Minibinder design against an ACB domain-containing protein

The target was an ACB domain-containing protein from Protostomia.

Target sequence: MTEVQTFDEAVSRVRDLTQKPSDDELLELYGLFKQATEGDNTADRPGITNLKGRYKWDSWTAKKGLSKEDAQNEYVAKVKQLMTKYEHS

Starting binder sequence: SLAALADEIERRFEALGEVTPKDVVDILTDGKRRYRRAGGRHPRALRNFDLIIRENEKLMRPGGLFAPDPEIDPDEALQDILRIMREHQ

Predicted structure:
Amino acid sequence: MTEVQTFDEAVSRVRDLTQKPSDDELLELYGLFKQATEGDNTADRPGITNLKGRYKWDSWTAKKGLSKEDAQNEYVAKVKQLMTKYEHS
Amino acid sequence: SLAALADEIERRFEALGEVTPKDVVDILTDGKRRYRRAGGRHPRALRNFDLIIRENEKLMRPGGLFAPDPEIDPDEALQDILRIMREHQ
């Protein structure tokens, strides 16, 4: 219940949070998830009026250089941190 | 002229280093108002103004970053607005 060991477990368990993480926390998870599943970001940065896309792009790009395995491990660590900070089922 | 307004909108975005959602909303709300006052009535342009404004207003609220994506990319919507205004002589 309180222990999350694998990337797949972390992805599943983040949905158990009963309090919503901040947008910054969700962006961190997004960037790690994309790095963990797709590797380095090679897409062009979205334009100036698509700021939602820009924030997500920046978060993923910030993880450039992490191996998929390292990004998975960081994702797990982040979900564990969030589960100690927020209420969860 | 509408072409001059289109150039001004573009220059206002270019003059900003980092654009915020509020900047996008402010520039395009003013731009839509001036477009209408100058006789602009193209339905697609009016819808594109609204799309970009609404998408960026969502980013000013918690949770907006991960709301569903719009049907049209806001960057494509902006370019369509500018094209319509420049072609409307």
């Amino acid at each position: 219940m309180t222990e999350v060991q694998t990337f797949d477990e972390a992805v599943s368990r983040v949905r158990d949070l009963t309090q919503k993480p901040s947008d910054d926390e969700l962006l961190e998870l997004y960037g790690l998830f994309k790095q963990a599943t797709e590797g380095d970001n090679t897409a062009d940065r979205p334009g100036i009026t698509n700021l939602k896309g820009r924030y997500k792009w920046d978060s993923w790009t910030a993880k450039k250089g992490l191996s998929k395995e390292d990004a998975q491990n960081e994702y797990v660590a982040k979900v564990k941190q969030l589960m100690t900070k927020y209420e969860h089922s | 002229s509408l072409a001059a307004l289109a150039d001004e909108i573009e220059r206002r975005f270019e003059a900003l280093g980092e654009v915020t959602p509020k900047d996008v909303v402010d520039i395009l709300t003013d731009g839509k108002r001036r477009y209408r006052r100058a006789g602009g009535r193209h339905p697609r342009a009016l819808r594109n103004f609204d799309l970009i404004i609404r998408e960026n207003e969502k980013l000013m609220r918690p949770g907006g970053l991960f709301a569903p994506d719009p049907e049209i990319d806001p960057d494509e919507a902006l370019q369509d607005i500018l094209r319509i205004m420049r072609e409307h002589q």

All structures and outcomes described here are computed predictions, and none was tested by experiment.

1. The mutant R61T/L78I came out behind the starting design in the prediction. Binder position 61, in a loop, only grazed target D23 with either side chain, and position 78, in helix 4, still lay against target T49. Elsewhere, binder V24 left T49, and binder D75 lost its hydrogen bond to the backbone of target I48. Either change could have been responsible, and neither was kept.

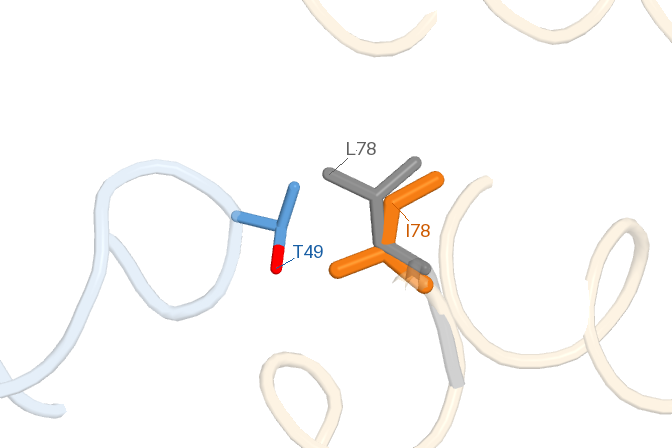
L78I beside target T49, with the old side chain in gray, the new one in orange and target residues in blue. These views use one predicted model apiece and draw its polar contacts as dashes; the description keeps to bonds found in a majority of the models.

2. L59Q fell far behind in the prediction. In binder helix 3, L59 had rested against target L51 and K52, whereas the mutant could not be placed reliably on the target. A leucine and the hydrocarbon stem of a lysine offer a greasy surface, which probably suited a polar amide poorly.

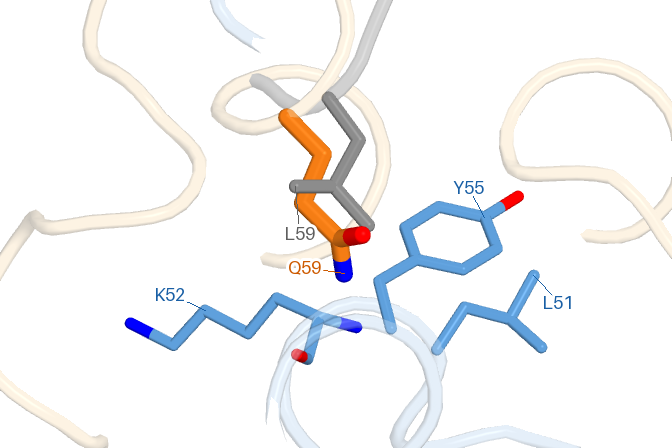
L59Q with target L51, K52 and Y55.

3. With N56Q, the prediction stayed about level. The longer amide, in binder helix 3, preserved the hydrogen bond to the backbone of target T49. Binder L59 gained contact with target Y55, while binder V24 lost contact with T49. The site apparently had room for an extra methylene, but the starting design remained the best so far.

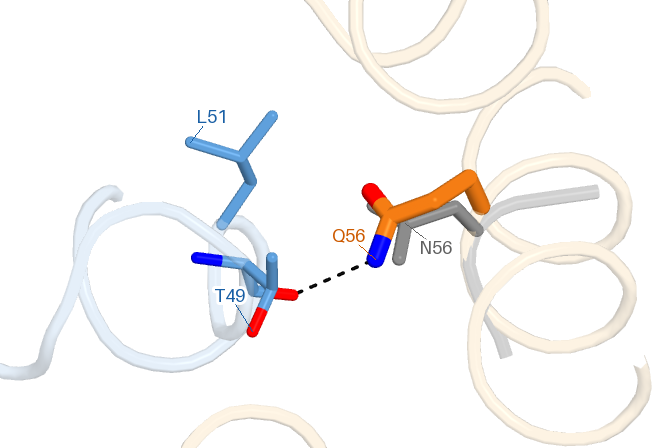
N56Q with target T49 and L51.

4. The prediction put F66Y/L78I far behind, with no dependable binding arrangement. Binder F66 had reached from its loop to target L26, L27, Y30 and K56, and binder L78 had touched target T49. The mutant added a hydroxyl to the ring and moved the aliphatic branch closer to the backbone, but these effects could not be separated.

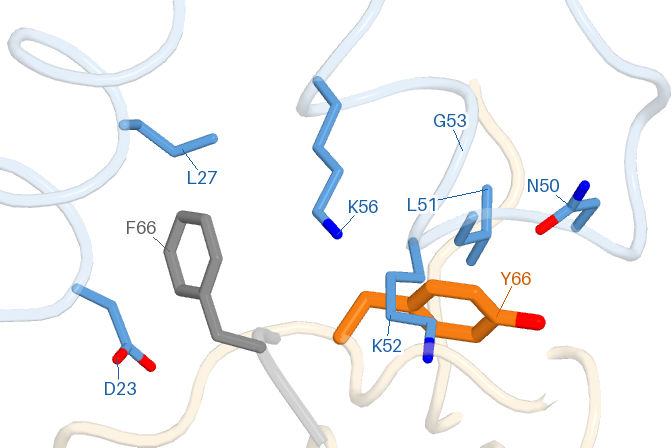
F66Y, with the mutant laid onto the earlier design's pose, near target residues including D23, L27, K52 and K56.

5. L78W came out ahead in the prediction and became the best design so far. Tryptophan met target T49 as leucine had, perhaps covering it more fully with its broad ring. Binder V24 switched from T49 to target L51, binder P74 stopped packing against T49, and binder D75 gave up its hydrogen bond to the backbone of target I48. The advantage may have reflected a small resettling of the interface.

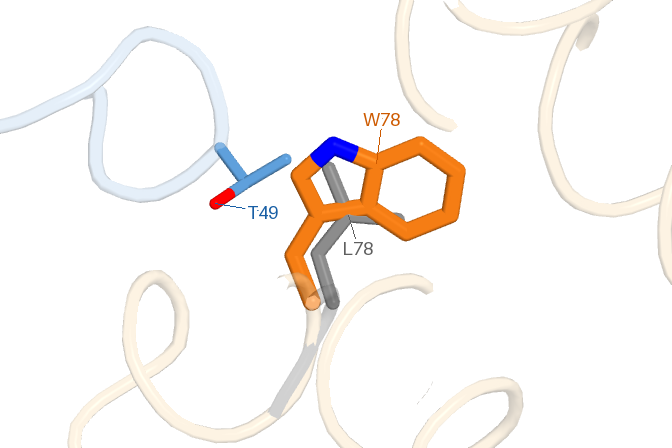
L78W beside target T49.

6. L59F landed far behind the best design so far in the prediction. The binder's new ring retained the contacts with target L51 and K52 and also reached Y55, but binder V24 lost its hold on L51. Taken with L59Q, this suggested that nonpolar character was not enough at position 59, and that leucine's size and shape mattered too.

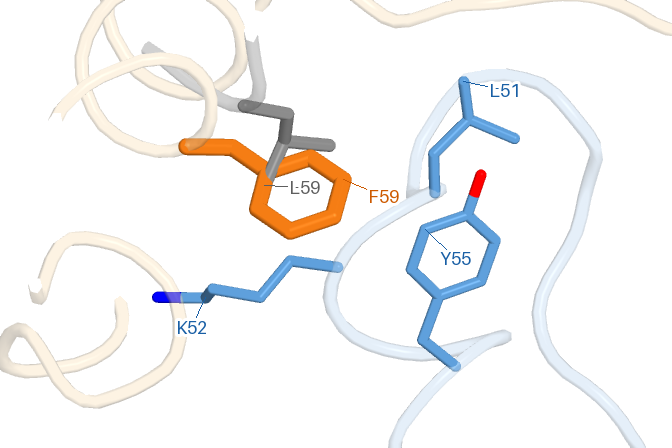
L59F with target L51, K52 and Y55.

7. D75N came out behind in the prediction. From binder helix 4, aspartate had formed hydrogen bonds to target T49 and to the backbone of target G47 and N50. Asparagine lost these and merely leaned against G47. A carboxylate accepts hydrogen bonds on both oxygens, so exchanging one for a donor group probably spoiled the match to this target loop.

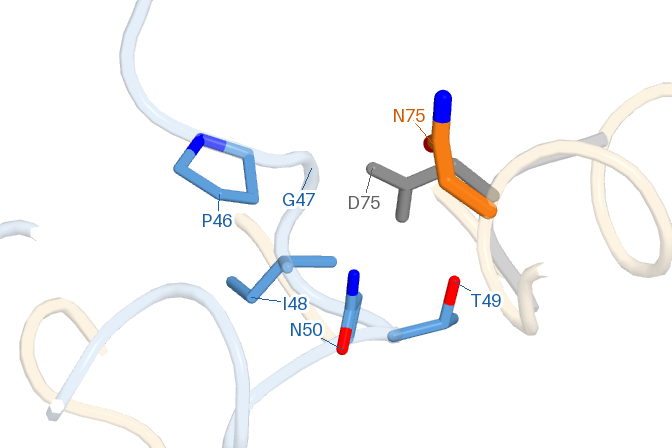
D75N beside the target loop from P46 to N50.

8. For L65R, the prediction placed the mutant far behind. The leucine in this binder loop had nestled among target D23, L27, K52 and Y55. Arginine formed a salt bridge with target D24 but lost K52, while binder F66 left target Y30 and binder D75 lost its hydrogen bond to the backbone of target N50. An exposed ion pair seemed poor compensation for a compact hydrophobic fit.

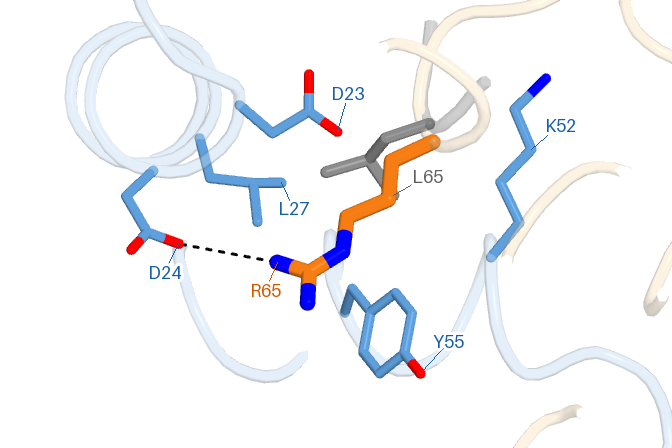
L65R with target D23, D24, L27, K52 and Y55.

9. F66Y alone, now in the W78 background, finished about even in the prediction and was not kept. The binder's tyrosine stayed on target L26 but left L27, Y30 and K56, instead touching K20 and forming a hydrogen bond to the backbone of target P21. Binder L65 lost target Y55 and gained a backbone hydrogen bond to target K52. The loop appeared able to exchange one set of contacts for another.

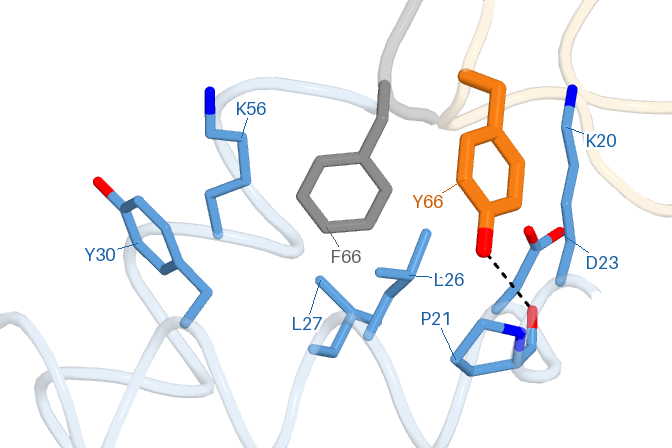
F66Y with target residues including K20, P21, L26 and Y30.

10. E8Y/F13L moved ahead in the prediction, and both changes were carried forward with W78. Both lay in binder helix 1, where position 8 had no lasting contact with the target before or after, and L13 touched target I48 as F13 had. Binder L16 now also met I48, and binder V19 reached target L51. The smaller residue at 13 may have let its neighbors approach, although neither change was tested alone.

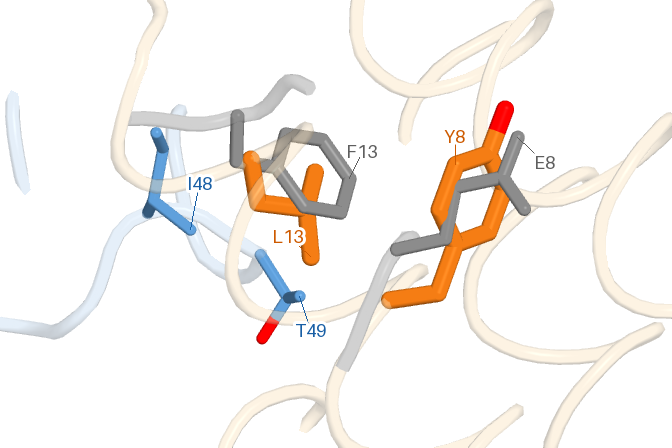
F13L and E8Y, with target I48 and T49.

11. A67G left the prediction essentially unchanged and was not adopted. This binder loop residue formed a hydrogen bond to target K52 through its backbone, and glycine did the same. The alanine methyl group therefore seemed dispensable.

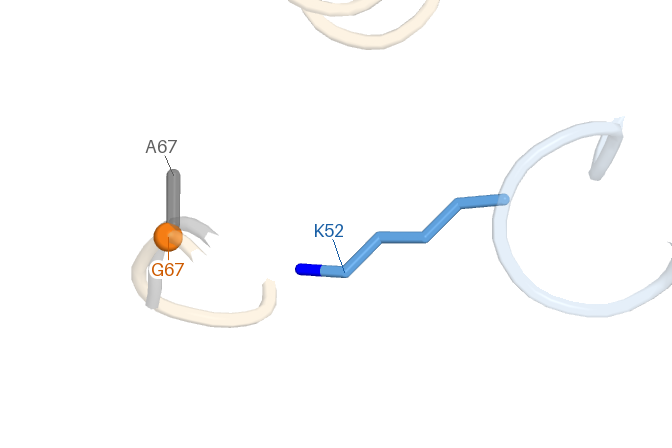
A67G beside target K52.

12. L59Q, made this time on the design carrying Y8, L13 and W78, came out far behind in the prediction. Binder L59 had still been resting on target L51 and K52, and glutamine again left the model without a convincing complex. Gains elsewhere had evidently not relieved the need for a nonpolar side chain here.

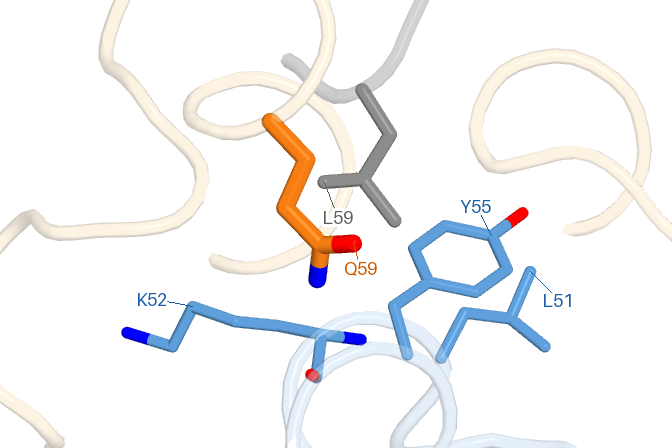
L59Q with target L51, K52 and Y55.

13. The prediction put P74I ahead, making it the best design so far. In binder helix 4, isoleucine kept proline's contact with target N50 but not its backbone hydrogen bond to target T49. The adjacent binder D75 gained packing against target P46 and N50 and a hydrogen bond to N50. Meanwhile, binder L16 left target I48, binder I52 left T49, and binder D73 lost its hydrogen bond to N50. Removing the rigid proline may have let D75 settle more favorably, though the mixed gains and losses left the cause uncertain.

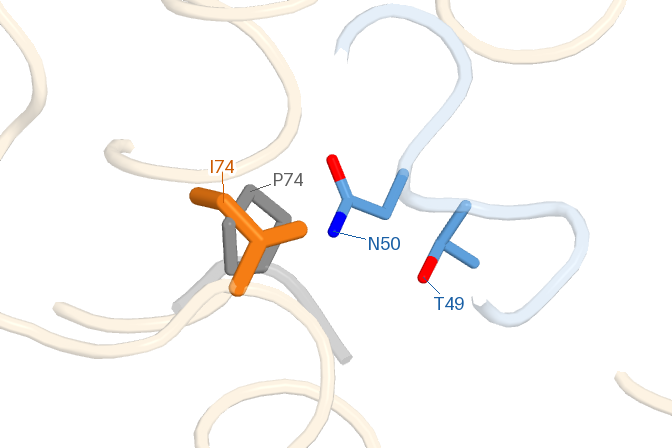
P74I with target T49 and N50.

14. P21Y/L28P dropped far behind in the prediction, and no credible complex emerged. Both positions lay in binder helix 2, where P21 had packed against target L51 and L28 had only brushed target T49. Tyrosine may have crowded L51, or a proline within the helix may have disrupted its backbone hydrogen bonding. The paired changes did not distinguish these explanations.

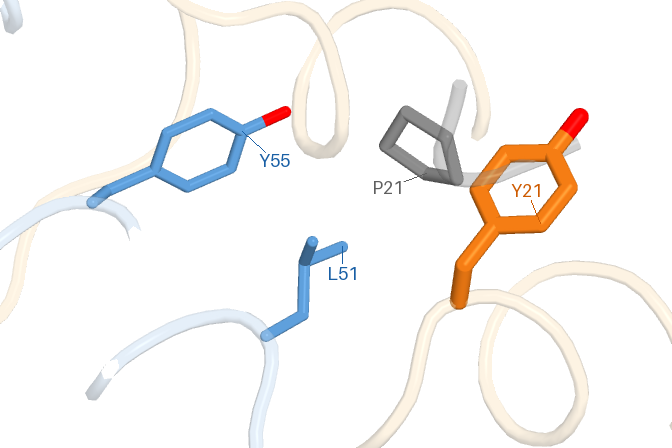
P21Y with target L51 and Y55.

15. N56R came out far behind in the prediction. Binder N56 had formed a hydrogen bond to the backbone of target T49, but the arginine mutant had no well-defined position on the target. Since glutamine had been tolerated, the site seemed to accept a neutral amide but not a much longer, positively charged group.

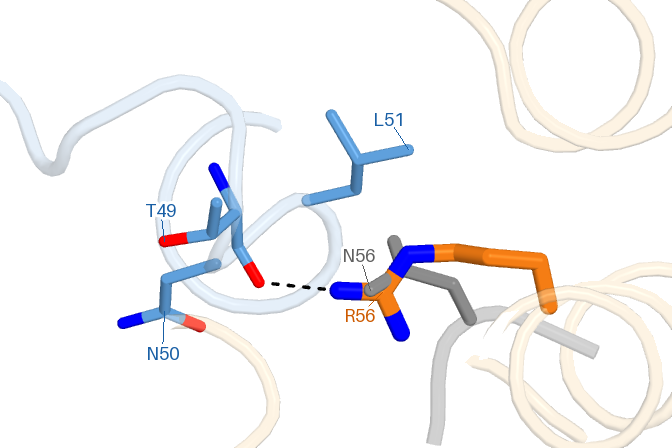
N56R with target T49, N50 and L51.

16. F66G roughly tied with the best design so far in the prediction. Without its ring, binder position 66 lost its packing against target L26, L27, Y30 and K56, and only skimmed K20, D23 and L26. Binder L65 left target Y55 but gained backbone hydrogen bonds to target D23 and K52, and binder D69 formed a salt bridge with K56. As with tyrosine, new polar contacts may have offset the loss. F66 was retained.

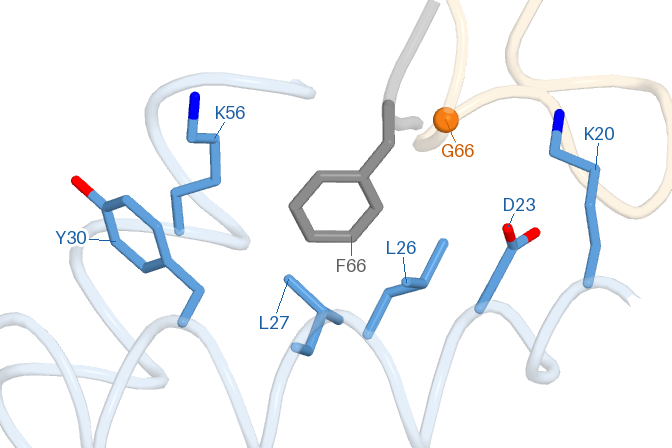
F66G with target K20, D23, L26, L27, Y30 and K56.

17. In the prediction, G63A came out behind. The backbone hydrogen bond from this binder loop position to target D23 survived, so the contacts did not explain the result. Glycine can adopt backbone angles that are unfavorable for alanine, and the loop may have relied on that freedom.

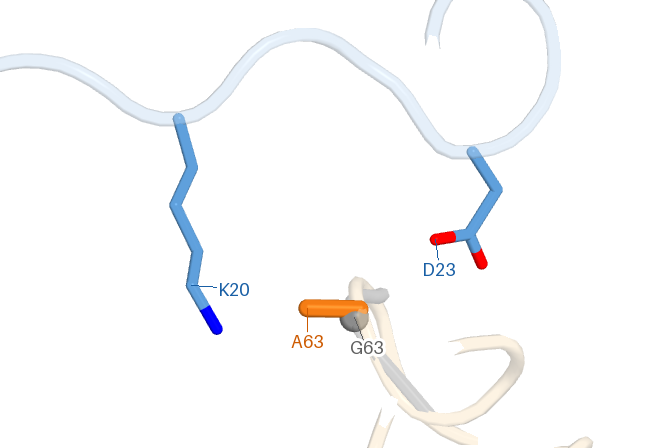
G63A with target K20 and D23.

18. G64M came out neither ahead nor behind in the prediction and was set aside. This binder loop position made only marginal contact with target D23 as either residue, although binder G63 gained a backbone hydrogen bond to target K20. Methionine apparently found little target surface to cover.

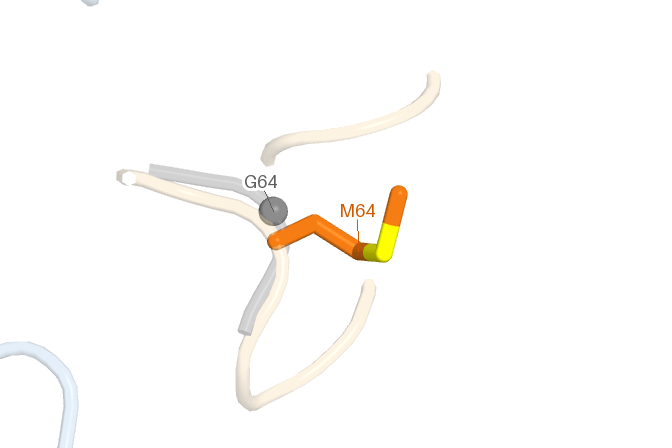
G64M, with no target residue close enough to be drawn.

19. L13V/N56R ended far behind in the prediction, without a trustworthy placement on the target. Binder L13 had touched target I48, and binder N56 had bonded to the backbone of target T49. N56R alone had already produced a similar result, so the mutant revealed little about valine at 13.

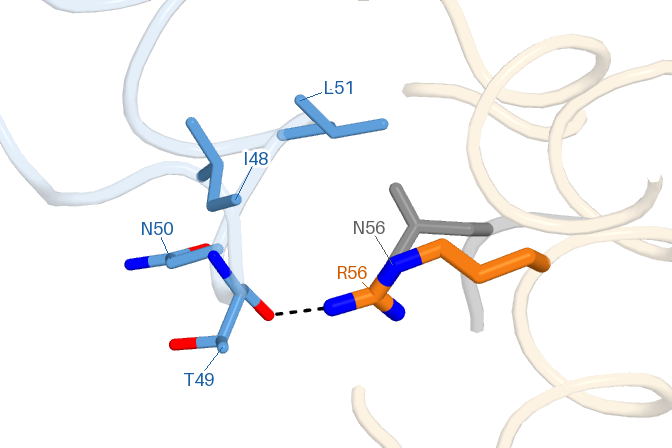
N56R with target I48, T49, N50 and L51.

The best design overall was mutant 13, which carried E8Y/F13L/P74I/L78W. It came out far ahead of the starting design in the prediction, and its interface was modelled with confidence.

Final binder sequence: SLAALADYIERRLEALGEVTPKDVVDILTDGKRRYRRAGGRHPRALRNFDLIIRENEKLMRPGGLFAPDPEIDIDEAWQDILRIMREHQ

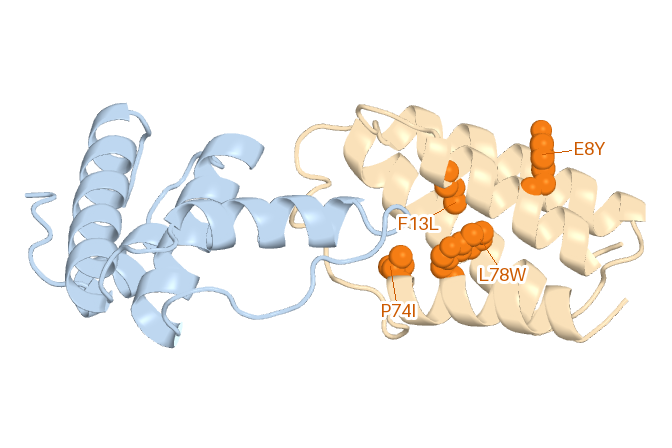
The final complex, with the target in pale blue, the binder in pale orange and the side chains that differ from the start as orange spheres.

The predictions favored a binder that surrounded the target loop from P46 to N50, and the adjoining L51, with nonpolar side chains. Binder L13 and V19 met target I48, binder V19, P21, V24 and L59 met target L51, and binder I74 and W78 met target N50 and T49, respectively. The preferred polar partners for that loop were a carboxylate at binder position 75 and a neutral amide at 56.

On the target helices, the predictions favored leucine at binder position 59, against L51 and K52, and at 65, among D23, L27, K52 and Y55. Glycine was preferred at binder position 63, whose backbone bonded to target D23, while target K52 was engaged by the binder's backbone at 67 and a salt bridge from D69. Binder positions 64, 66 and 67 tolerated the single changes tried, despite the broad contact made by F66. The predictions argued against glutamine or phenylalanine at binder position 59, arginine at 56 or 65, asparagine at 75, alanine at 63, and the combinations P21Y/L28P, R61T/L78I and F66Y/L78I.